# Designing a minibinder against the strand and helix site of RraB

A tryptophan marks this site on the ribonuclease E inhibitor RraB from Antarcticibacterium. It lies in a strand near the end of the chain, flanked by acidic residues and close to the hydrophobic face of the N-terminal helix.

Target sequence: MKYLNRIVISLFKSLGGNMMEKHPITHWFYFQEKKDLLKFEVHMNQIGFSTMGKDLERKSANDKFLLIVGRVEKLNEDSINFDTEDFIEIAAEYRGEYDGWETQIDN

Starting binder, 82 residues: MKKKFKLRLSARSPTRERDEEEAEEEFEEAASKIVEELKRSGPDEEEVARIRRIFQEFIREFKRARERDPDFGIFLRYTEEE

Backbone model:
Amino acid sequence: MKYLNRIVISLFKSLGGNMMEKHPITHWFYFQEKKDLLKFEVHMNQIGFSTMGKDLERKSANDKFLLIVGRVEKLNEDSINFDTEDFIEIAAEYRGEYDGWETQIDN
Amino acid sequence: MKKKFKLRLSARSPTRERDEEEAEEEFEEAASKIVEELKRSGPDEEEVARIRRIFQEFIREFKRARERDPDFGIFLRYTEEE
Repeated sequence: MKYLNRIVISLFKSLGGNMMEKHPITHWFYFQEKKDLLKFEVHMNQIGFSTMGKDLERKSANDKFLLIVGRVEKLNEDSINFDTEDFIEIAAEYRGEYDGWETQIDN
Repeated sequence: MKKKFKLRLSARSPTRERDEEEAEEEFEEAASKIVEELKRSGPDEEEVARIRRIFQEFIREFKRARERDPDFGIFLRYTEEE
């Protein structure tokens, strides 16, 4: 993830993203079981992330349940690298998969 | 006056199994569609040209990243401001 995070942040900056402002950053997770998704959601909410979306009807690709959580923060390489490494590990503990992160550029 | 617009960028985890096609081709296709939409939406020609060059330079960097990890992907999506 570290190399990927760096090049995506570089693109964000090149397209006019403001590195000095906070932006909504969302993290995307897939689960085979609803119960694991719901337990994971509680954990993520407790550590400061808000639920931004859920698909409990398996309408996502690969017929899995989807959870999207997010928070408003500066797009900082060290912070993103820490979070993405941590989220891969935490998602696996709940038998889920971390799909990655997404942000938005306002021009 | 320029229209406001939003771009969505996603860094996709290489640990997730994907059914998607070649991610660099997906990015190139998305970037091309965004440039066409920007032309239609009214940004000036210099801004469109600048964005096209940024995407072209980024595609080279992304190809290098794919050589190291072919499963990793990037999404690019255009949204107009409401």

The binder's first strand was modelled as pairing with target residues Asp99 to Asn107, while its second helix lay against the target's N-terminal helix. All structures and shifts in binding described here were calculated, and none was measured.

## Along the paired strand

L7M/R18Q/E61R/R68N was predicted to bind more weakly than the starting design. Binder Leu7 had packed on target Leu15 and Ile105 and made a backbone hydrogen bond with Ile105. The binder's Glu61 and Arg68 had both met target Tyr3, while Arg18 had no lasting contact. The variant could not be placed reliably, so its new contacts and the change responsible were unknown.

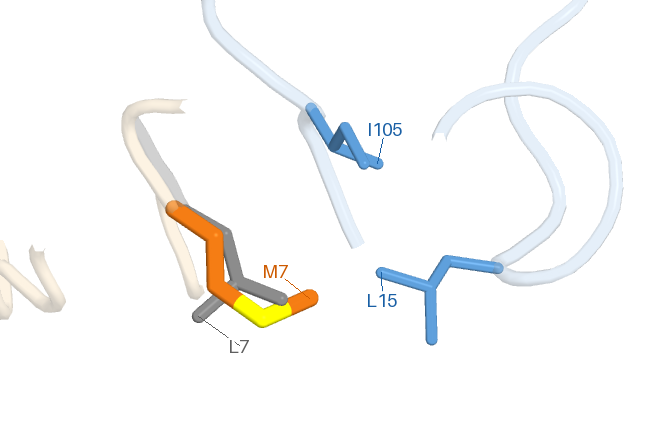
L7M beside target Leu15 and Ile105, with the old side chain gray, the new one orange and target residues blue. The close-ups each come from a single predicted structure, whose polar contacts are dashed; the text follows the consensus of the predictions, so the two can differ.

L7G/R16Y/R18E/E61Q also scored below the start, again without a dependable structure. Glycine removed the side chain that had covered target Leu15 and Ile105, and it generally destabilizes strands. That was a plausible cause, although binder Glu61, the hydrogen-bond partner of target Tyr3, changed too, as did two loop arginines with no steady contacts.

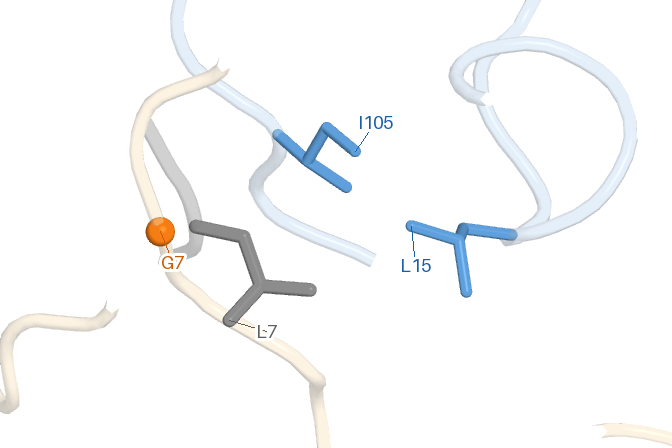
L7G with target Leu15 and Ile105.

With R12E alone, predicted affinity fell. Binder Arg12 had formed a salt bridge with target Asp99. No reliable complex emerged, but putting a negative charge opposite that aspartate probably turned attraction into repulsion.

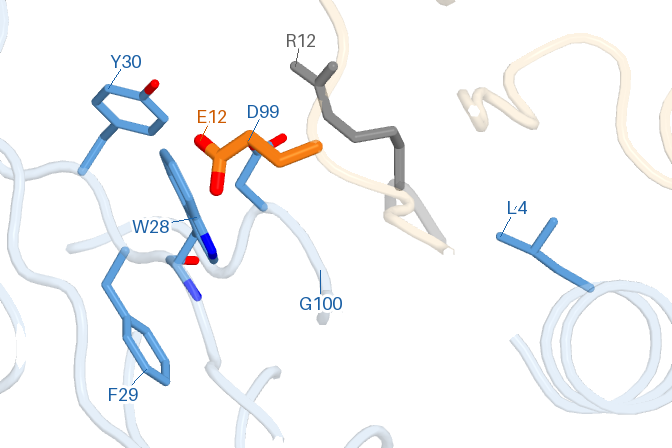
R12E laid onto the earlier pose, near target Trp28, Tyr30 and Asp99.

K4E was disfavored by the calculation and left the binding mode uncertain. Binder Lys4 had only rested against target Asn107, which did little to explain the loss. The acidic end of the target, including Asp106, may have suited glutamate poorly.

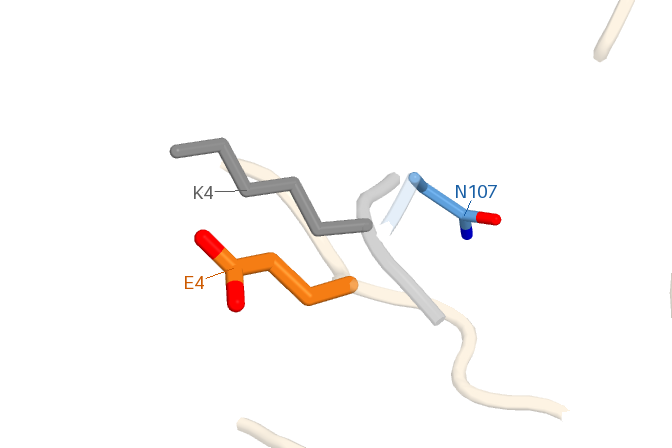
K4E next to target Asn107.

R12E/R16Y/I51V/F58V scored below the starting design and gave no trustworthy pose. It repeated the charge reversal opposite target Asp99, already unfavorable on its own. It also shrank binder Phe58, which had covered target Ile7 and Leu11, and Ile51, which had grazed target Leu15. Any added cost from those changes or from Tyr16 could not be separated out.

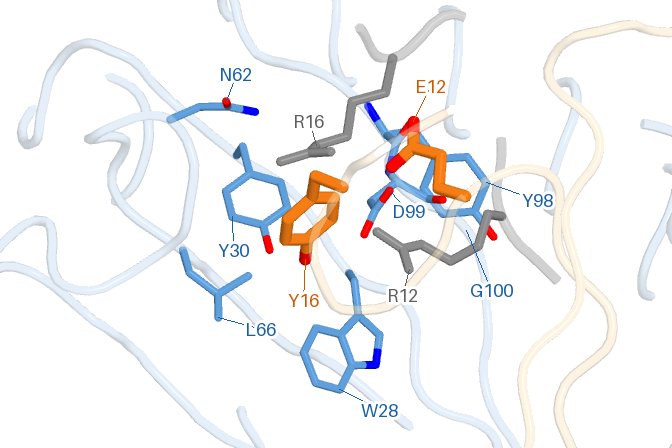
R12E and R16Y laid onto the earlier pose, near target Trp28, Tyr30, Tyr98 and Asp99.

S10A was predicted to bind more tightly and became the best design so far. Binder Ser10 had hydrogen-bonded to target Glu102, whereas Ala10 merely brushed Asp99. The backbone of binder Ala11 now paired with target Asp99 instead of Trp101, suggesting that the strand had slipped. Binder Ala65 and Phe72 gained contacts with target Leu4 and Met1 respectively, while Arg50 lost its bond to target Ser14 and Ile54 its packing on Leu15. These exchanges did not clearly account for the gain.

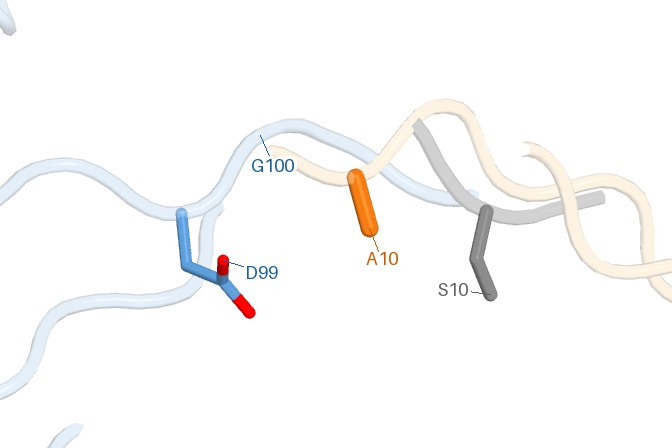
S10A near target Asp99 and Gly100, with the old binder laid onto the new pose.

## The N-terminal helix and the area around Trp101

Added to the S10A design, A11S/S13A/R16L/R50M made predicted affinity fall sharply. Binder Ala11 had supplied a backbone bond to target Asp99. The binder's Ser13 and Arg16 had made only glancing contact with Asp99, as had Arg50 with target Ser14. A polar serine near the target's hydrophobic helix face may have hurt, but four changes and no credible structure left that open.

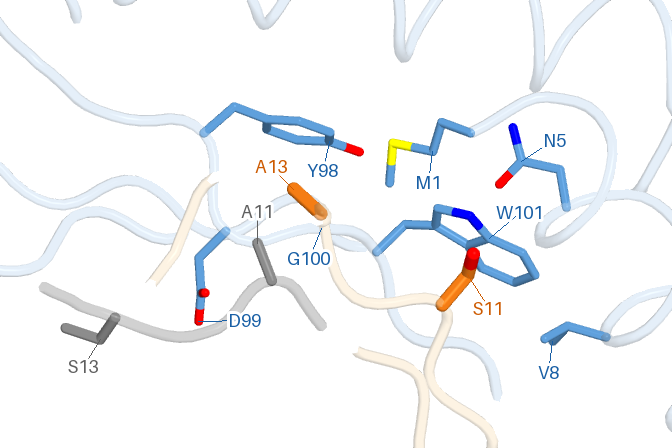
A11S and S13A laid onto the earlier pose, near target Val8, Asp99 and Trp101.

F27Y was computed to be strongly unfavorable. Binder Phe27, in the first helix, had packed on target Leu11. The complex was no longer well defined, but the only addition was a hydroxyl, which probably landed in a nonpolar spot without a hydrogen-bond partner.

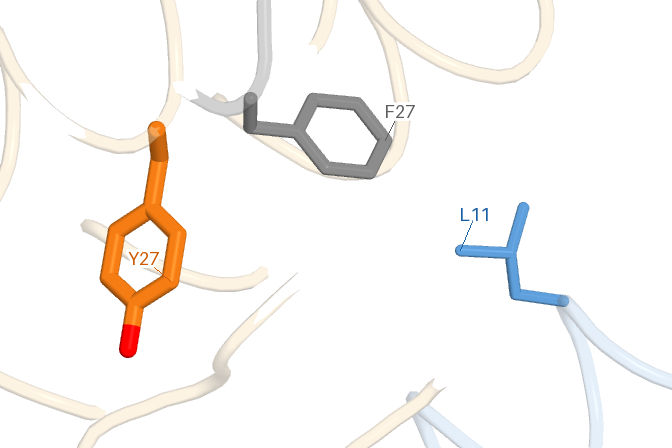
F27Y against target Leu11.

I74M scored below the best design so far and could not be positioned with confidence. Binder Ile74, on the second strand, had packed against target Val8. Methionine is also hydrophobic, but it is more flexible and lacks the beta branch that suits a strand, so shape may have mattered here.

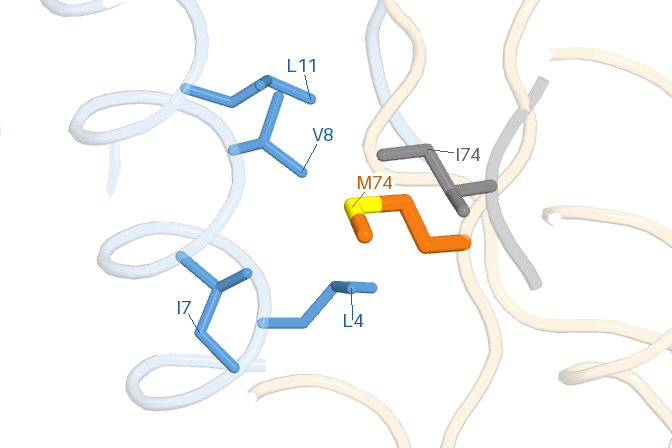
I74M among target Leu4, Ile7, Val8 and Leu11.

A11V raised predicted affinity greatly and was carried forward with S10A. Binder Ala11 had offered just its backbone bond to target Asp99. Val11 packed on target Met1, Leu4, Val8 and Trp101 and restored the backbone pairing with Trp101. Binder Arg12 gained a bond to the target Asp99 backbone and contact with Gly100, although Ala65 and Phe72 left target Leu4. A compact, branched side chain apparently filled the space between the target's helix and strand and held the pairing in register.

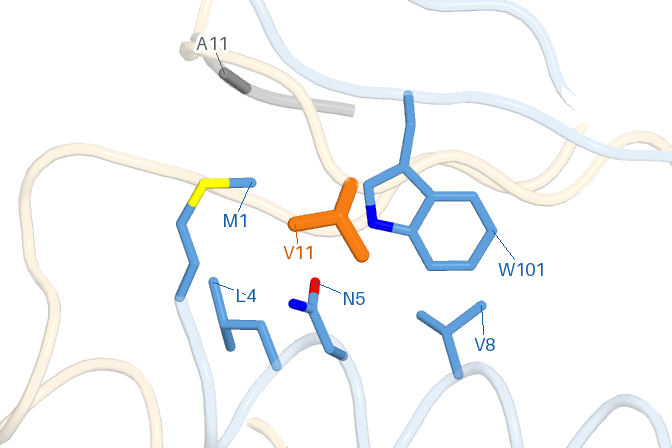
A11V with target Met1, Leu4, Val8 and Trp101, the old binder laid onto the new pose.

E61L was predicted to bind much more weakly than the S10A/A11V design. Both the old glutamate and the new leucine packed on target Ile7, so the extra hydrophobicity bought no new partner. Farther off, binder Leu9 lost contact with target Gln104, and Ser13 stopped packing on target Asp99. These small differences did not explain so large a drop.

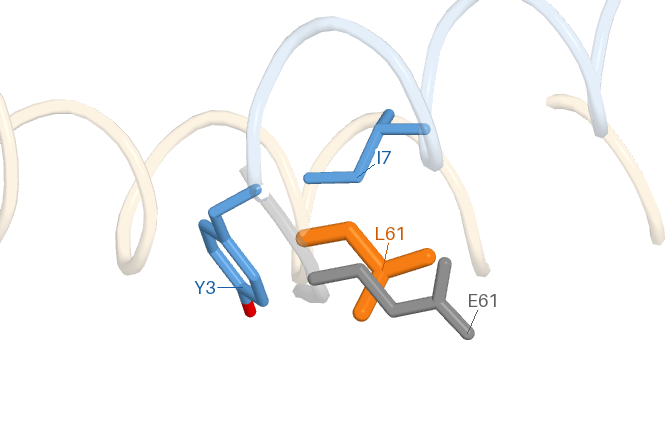
E61L beside target Tyr3 and Ile7.

L7M/A10R/V11Y/D69W was disfavored by the calculation, and the binder shifted on the target. Its Met7 reached target Leu11, Phe12 and Leu15, and Arg10 formed a salt bridge with target Asp99. Binder Trp69 traded a bond to the target Met1 backbone for packing on Tyr3 and Leu4. Binder Tyr11 hydrogen-bonded to target Asn5 and reached Thr84 but lost Val8. The backbone bonds from binder positions 7 and 11 to target Ile105 and Trp101 both disappeared, suggesting that the new side-chain contacts came at the expense of strand pairing.

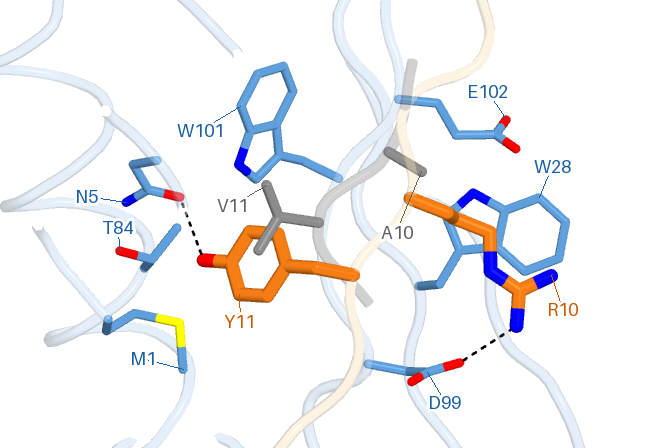
V11Y and A10R near target Asn5, Trp28, Thr84, Asp99 and Trp101.

V11R/R12F/S13K/F72V scored far below the best design so far, with no reliable placement. It put a long, charged side chain where binder Val11 had nestled against target Trp101 and removed Arg12's salt bridge to target Asp99. It also replaced binder Ser13, another partner of Asp99, and Phe72, which had touched target Met1. The first two changes seemed the likeliest causes, though neither was isolated.

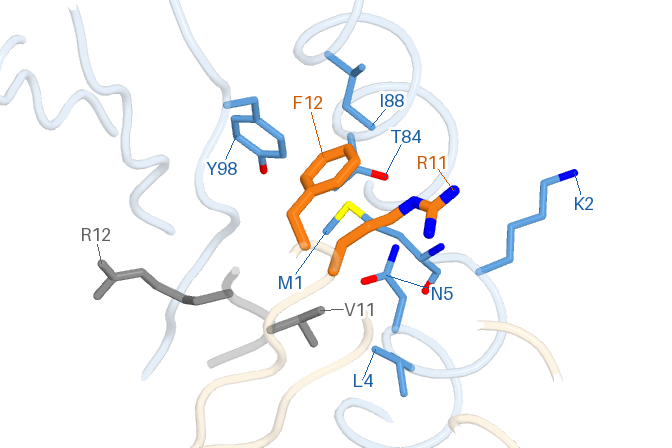
V11R and R12F laid onto the earlier pose, near target Met1, Leu4, Ile88 and Tyr98.

## The target's C-terminal strand and its neighbors

F5Y left predicted affinity essentially unchanged, and the binder kept Phe5. Tyrosine preserved the packing and backbone bond with target Asn107 and added another hydrogen bond to it, while binder Arg8 lost its packing on target Gln104. A bond at an exposed chain end competes with water, which may be why it earned so little.

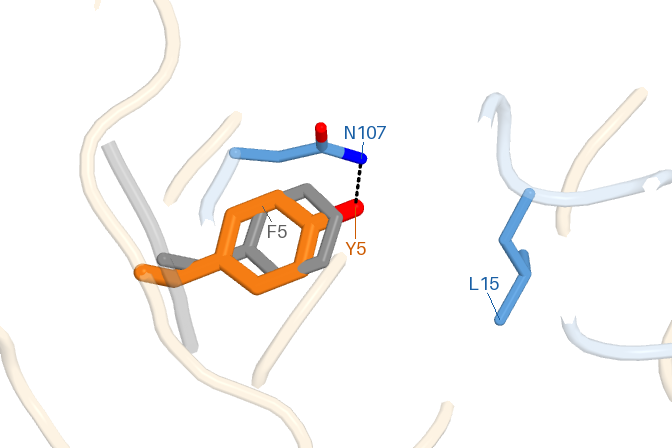
F5Y with target Leu15 and Asn107.

Predicted affinity dropped steeply with R8K/R12I/F55A/E81D, and no convincing complex formed. Isoleucine could not replace binder Arg12's salt bridge with target Asp99, and alanine removed the Phe55 ring that had covered target Leu11 and Leu15. The other two changes conserved charge, at binder Arg8 opposite target Glu102 and at binder Glu81 near target Asp106. That made the first pair the more plausible suspects.

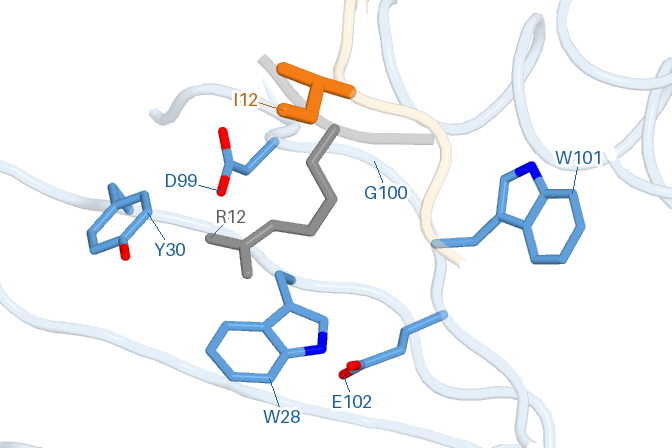
R12I near target Trp28, Tyr30, Asp99 and Glu102.

K3R/L7Y/F58L/E81K was computed to be very unfavorable. Binder Arg3 and Lys81 bonded to the backbones of target Ser14 and Asn107 respectively, and the like-charge pairing with target Asp106 was gone. Binder Tyr7 kept its hold on target Ile105 and added Leu15. However, binder Leu58 retained only target Ile7, losing Leu11, and binder Leu9 pulled away from target Val8. Poorer packing on the helix may have outweighed the polar gains, which included new salt bridges to target Glu97 and Glu102.

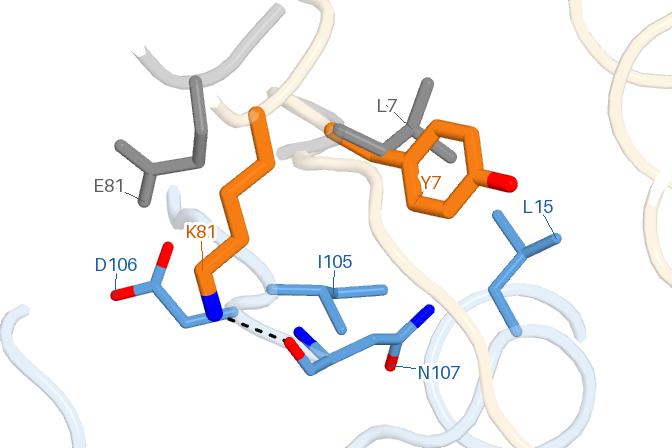
L7Y and E81K with target Leu15, Ile105, Asp106 and Asn107.

L9F was predicted to bind far more weakly. Binder Leu9 had sat among target Val8, Leu11, Phe12, Gln104 and Ile105, with its backbone bonded to Thr103. Phenylalanine kept most of this, exchanging Gln104 for Leu15, but binder Leu76 lost target Leu11 and Arg8 stopped packing on target Gln104. The ring was probably too bulky for an already filled space and displaced its neighbors.

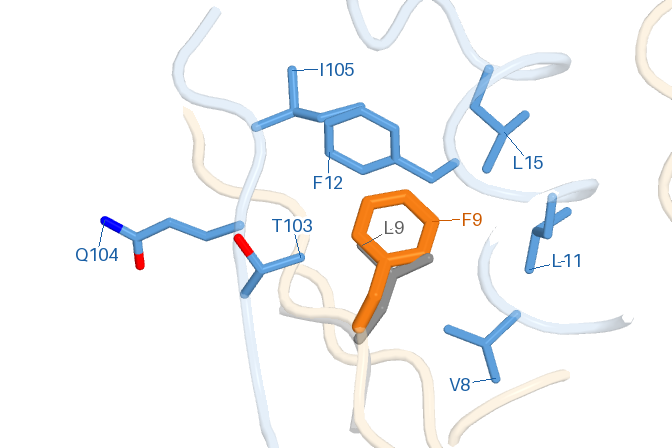
L9F among target Val8, Leu11, Phe12, Leu15 and Ile105.

R8D/R16P/R68E/F72W was favored by the calculation over the S10A/A11V design and replaced it. Binder Phe72 had touched only target Met1, whereas Trp72 spread across Met1, Leu4, Ile88, Tyr98, Asp99 and Gly100. Binder Asp8 hydrogen-bonded to target Gln104 but exchanged the salt bridge with Glu102 for a like-charge approach. Binder Glu68 still packed on target Tyr3, which gained contacts from binder Glu61 and Arg64, and Pro16 had no steady partner. The broader coverage by tryptophan was an attractive explanation, but no design tested it alone.

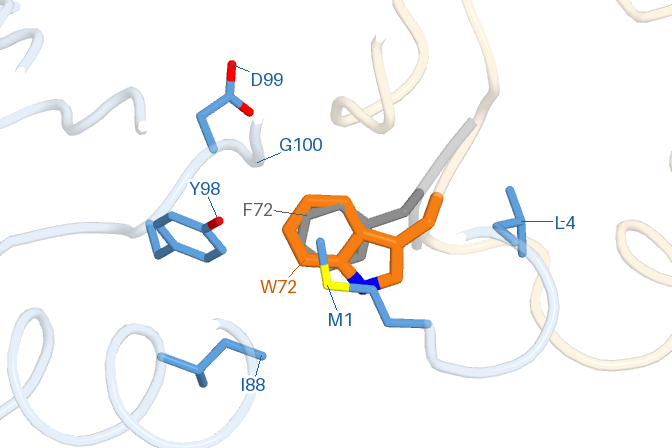
F72W with target Met1, Leu4, Ile88, Tyr98, Asp99 and Gly100.

## The assembled interface

The best design overall carried R8D/S10A/A11V/R16P/R68E/F72W. It was predicted to bind much more tightly than the start, with a confidently modelled interface.

Final sequence: MKKKFKLDLAVRSPTPERDEEEAEEEFEEAASKIVEELKRSGPDEEEVARIRRIFQEFIREFKRAREEDPDWGIFLRYTEEE

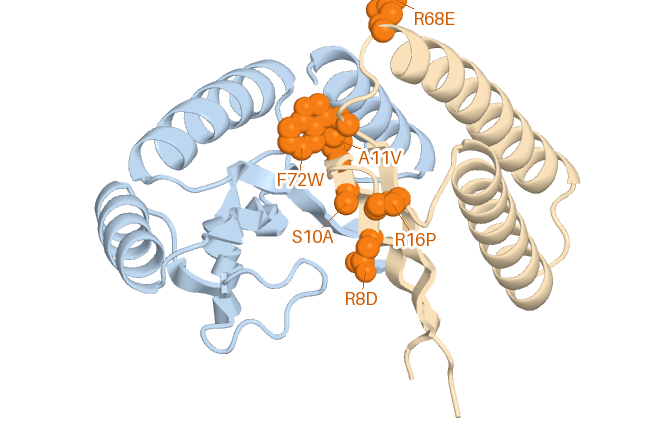
The whole final complex, with the target pale blue, the binder pale orange and side chains that differ from the start as orange spheres.

The predictions favored a binder strand paired through positions 5, 7, 9 and 11 with target Asn107, Ile105, Thr103 and Trp101. On that strand they preferred leucine to phenylalanine at 9, alanine to serine at 10, valine to alanine at 11, and arginine at 12 facing target Asp99. Position 5 accepted either phenylalanine or tyrosine. Every design that replaced binder Leu7 scored lower, though always alongside other changes.

Against the target's helix, the calculations favored keeping binder Phe27, Ile74 and Glu61, with less direct support for Phe55 and Phe58. Tryptophan at binder position 72, covering the patch around target Ile88 and Tyr98, was favored as part of a group of changes. The things predicted to be worth avoiding were glutamate at binder positions 4 and 12, a hydroxyl at 27, extra bulk at 9, and new side-chain contacts gained by giving up backbone pairing.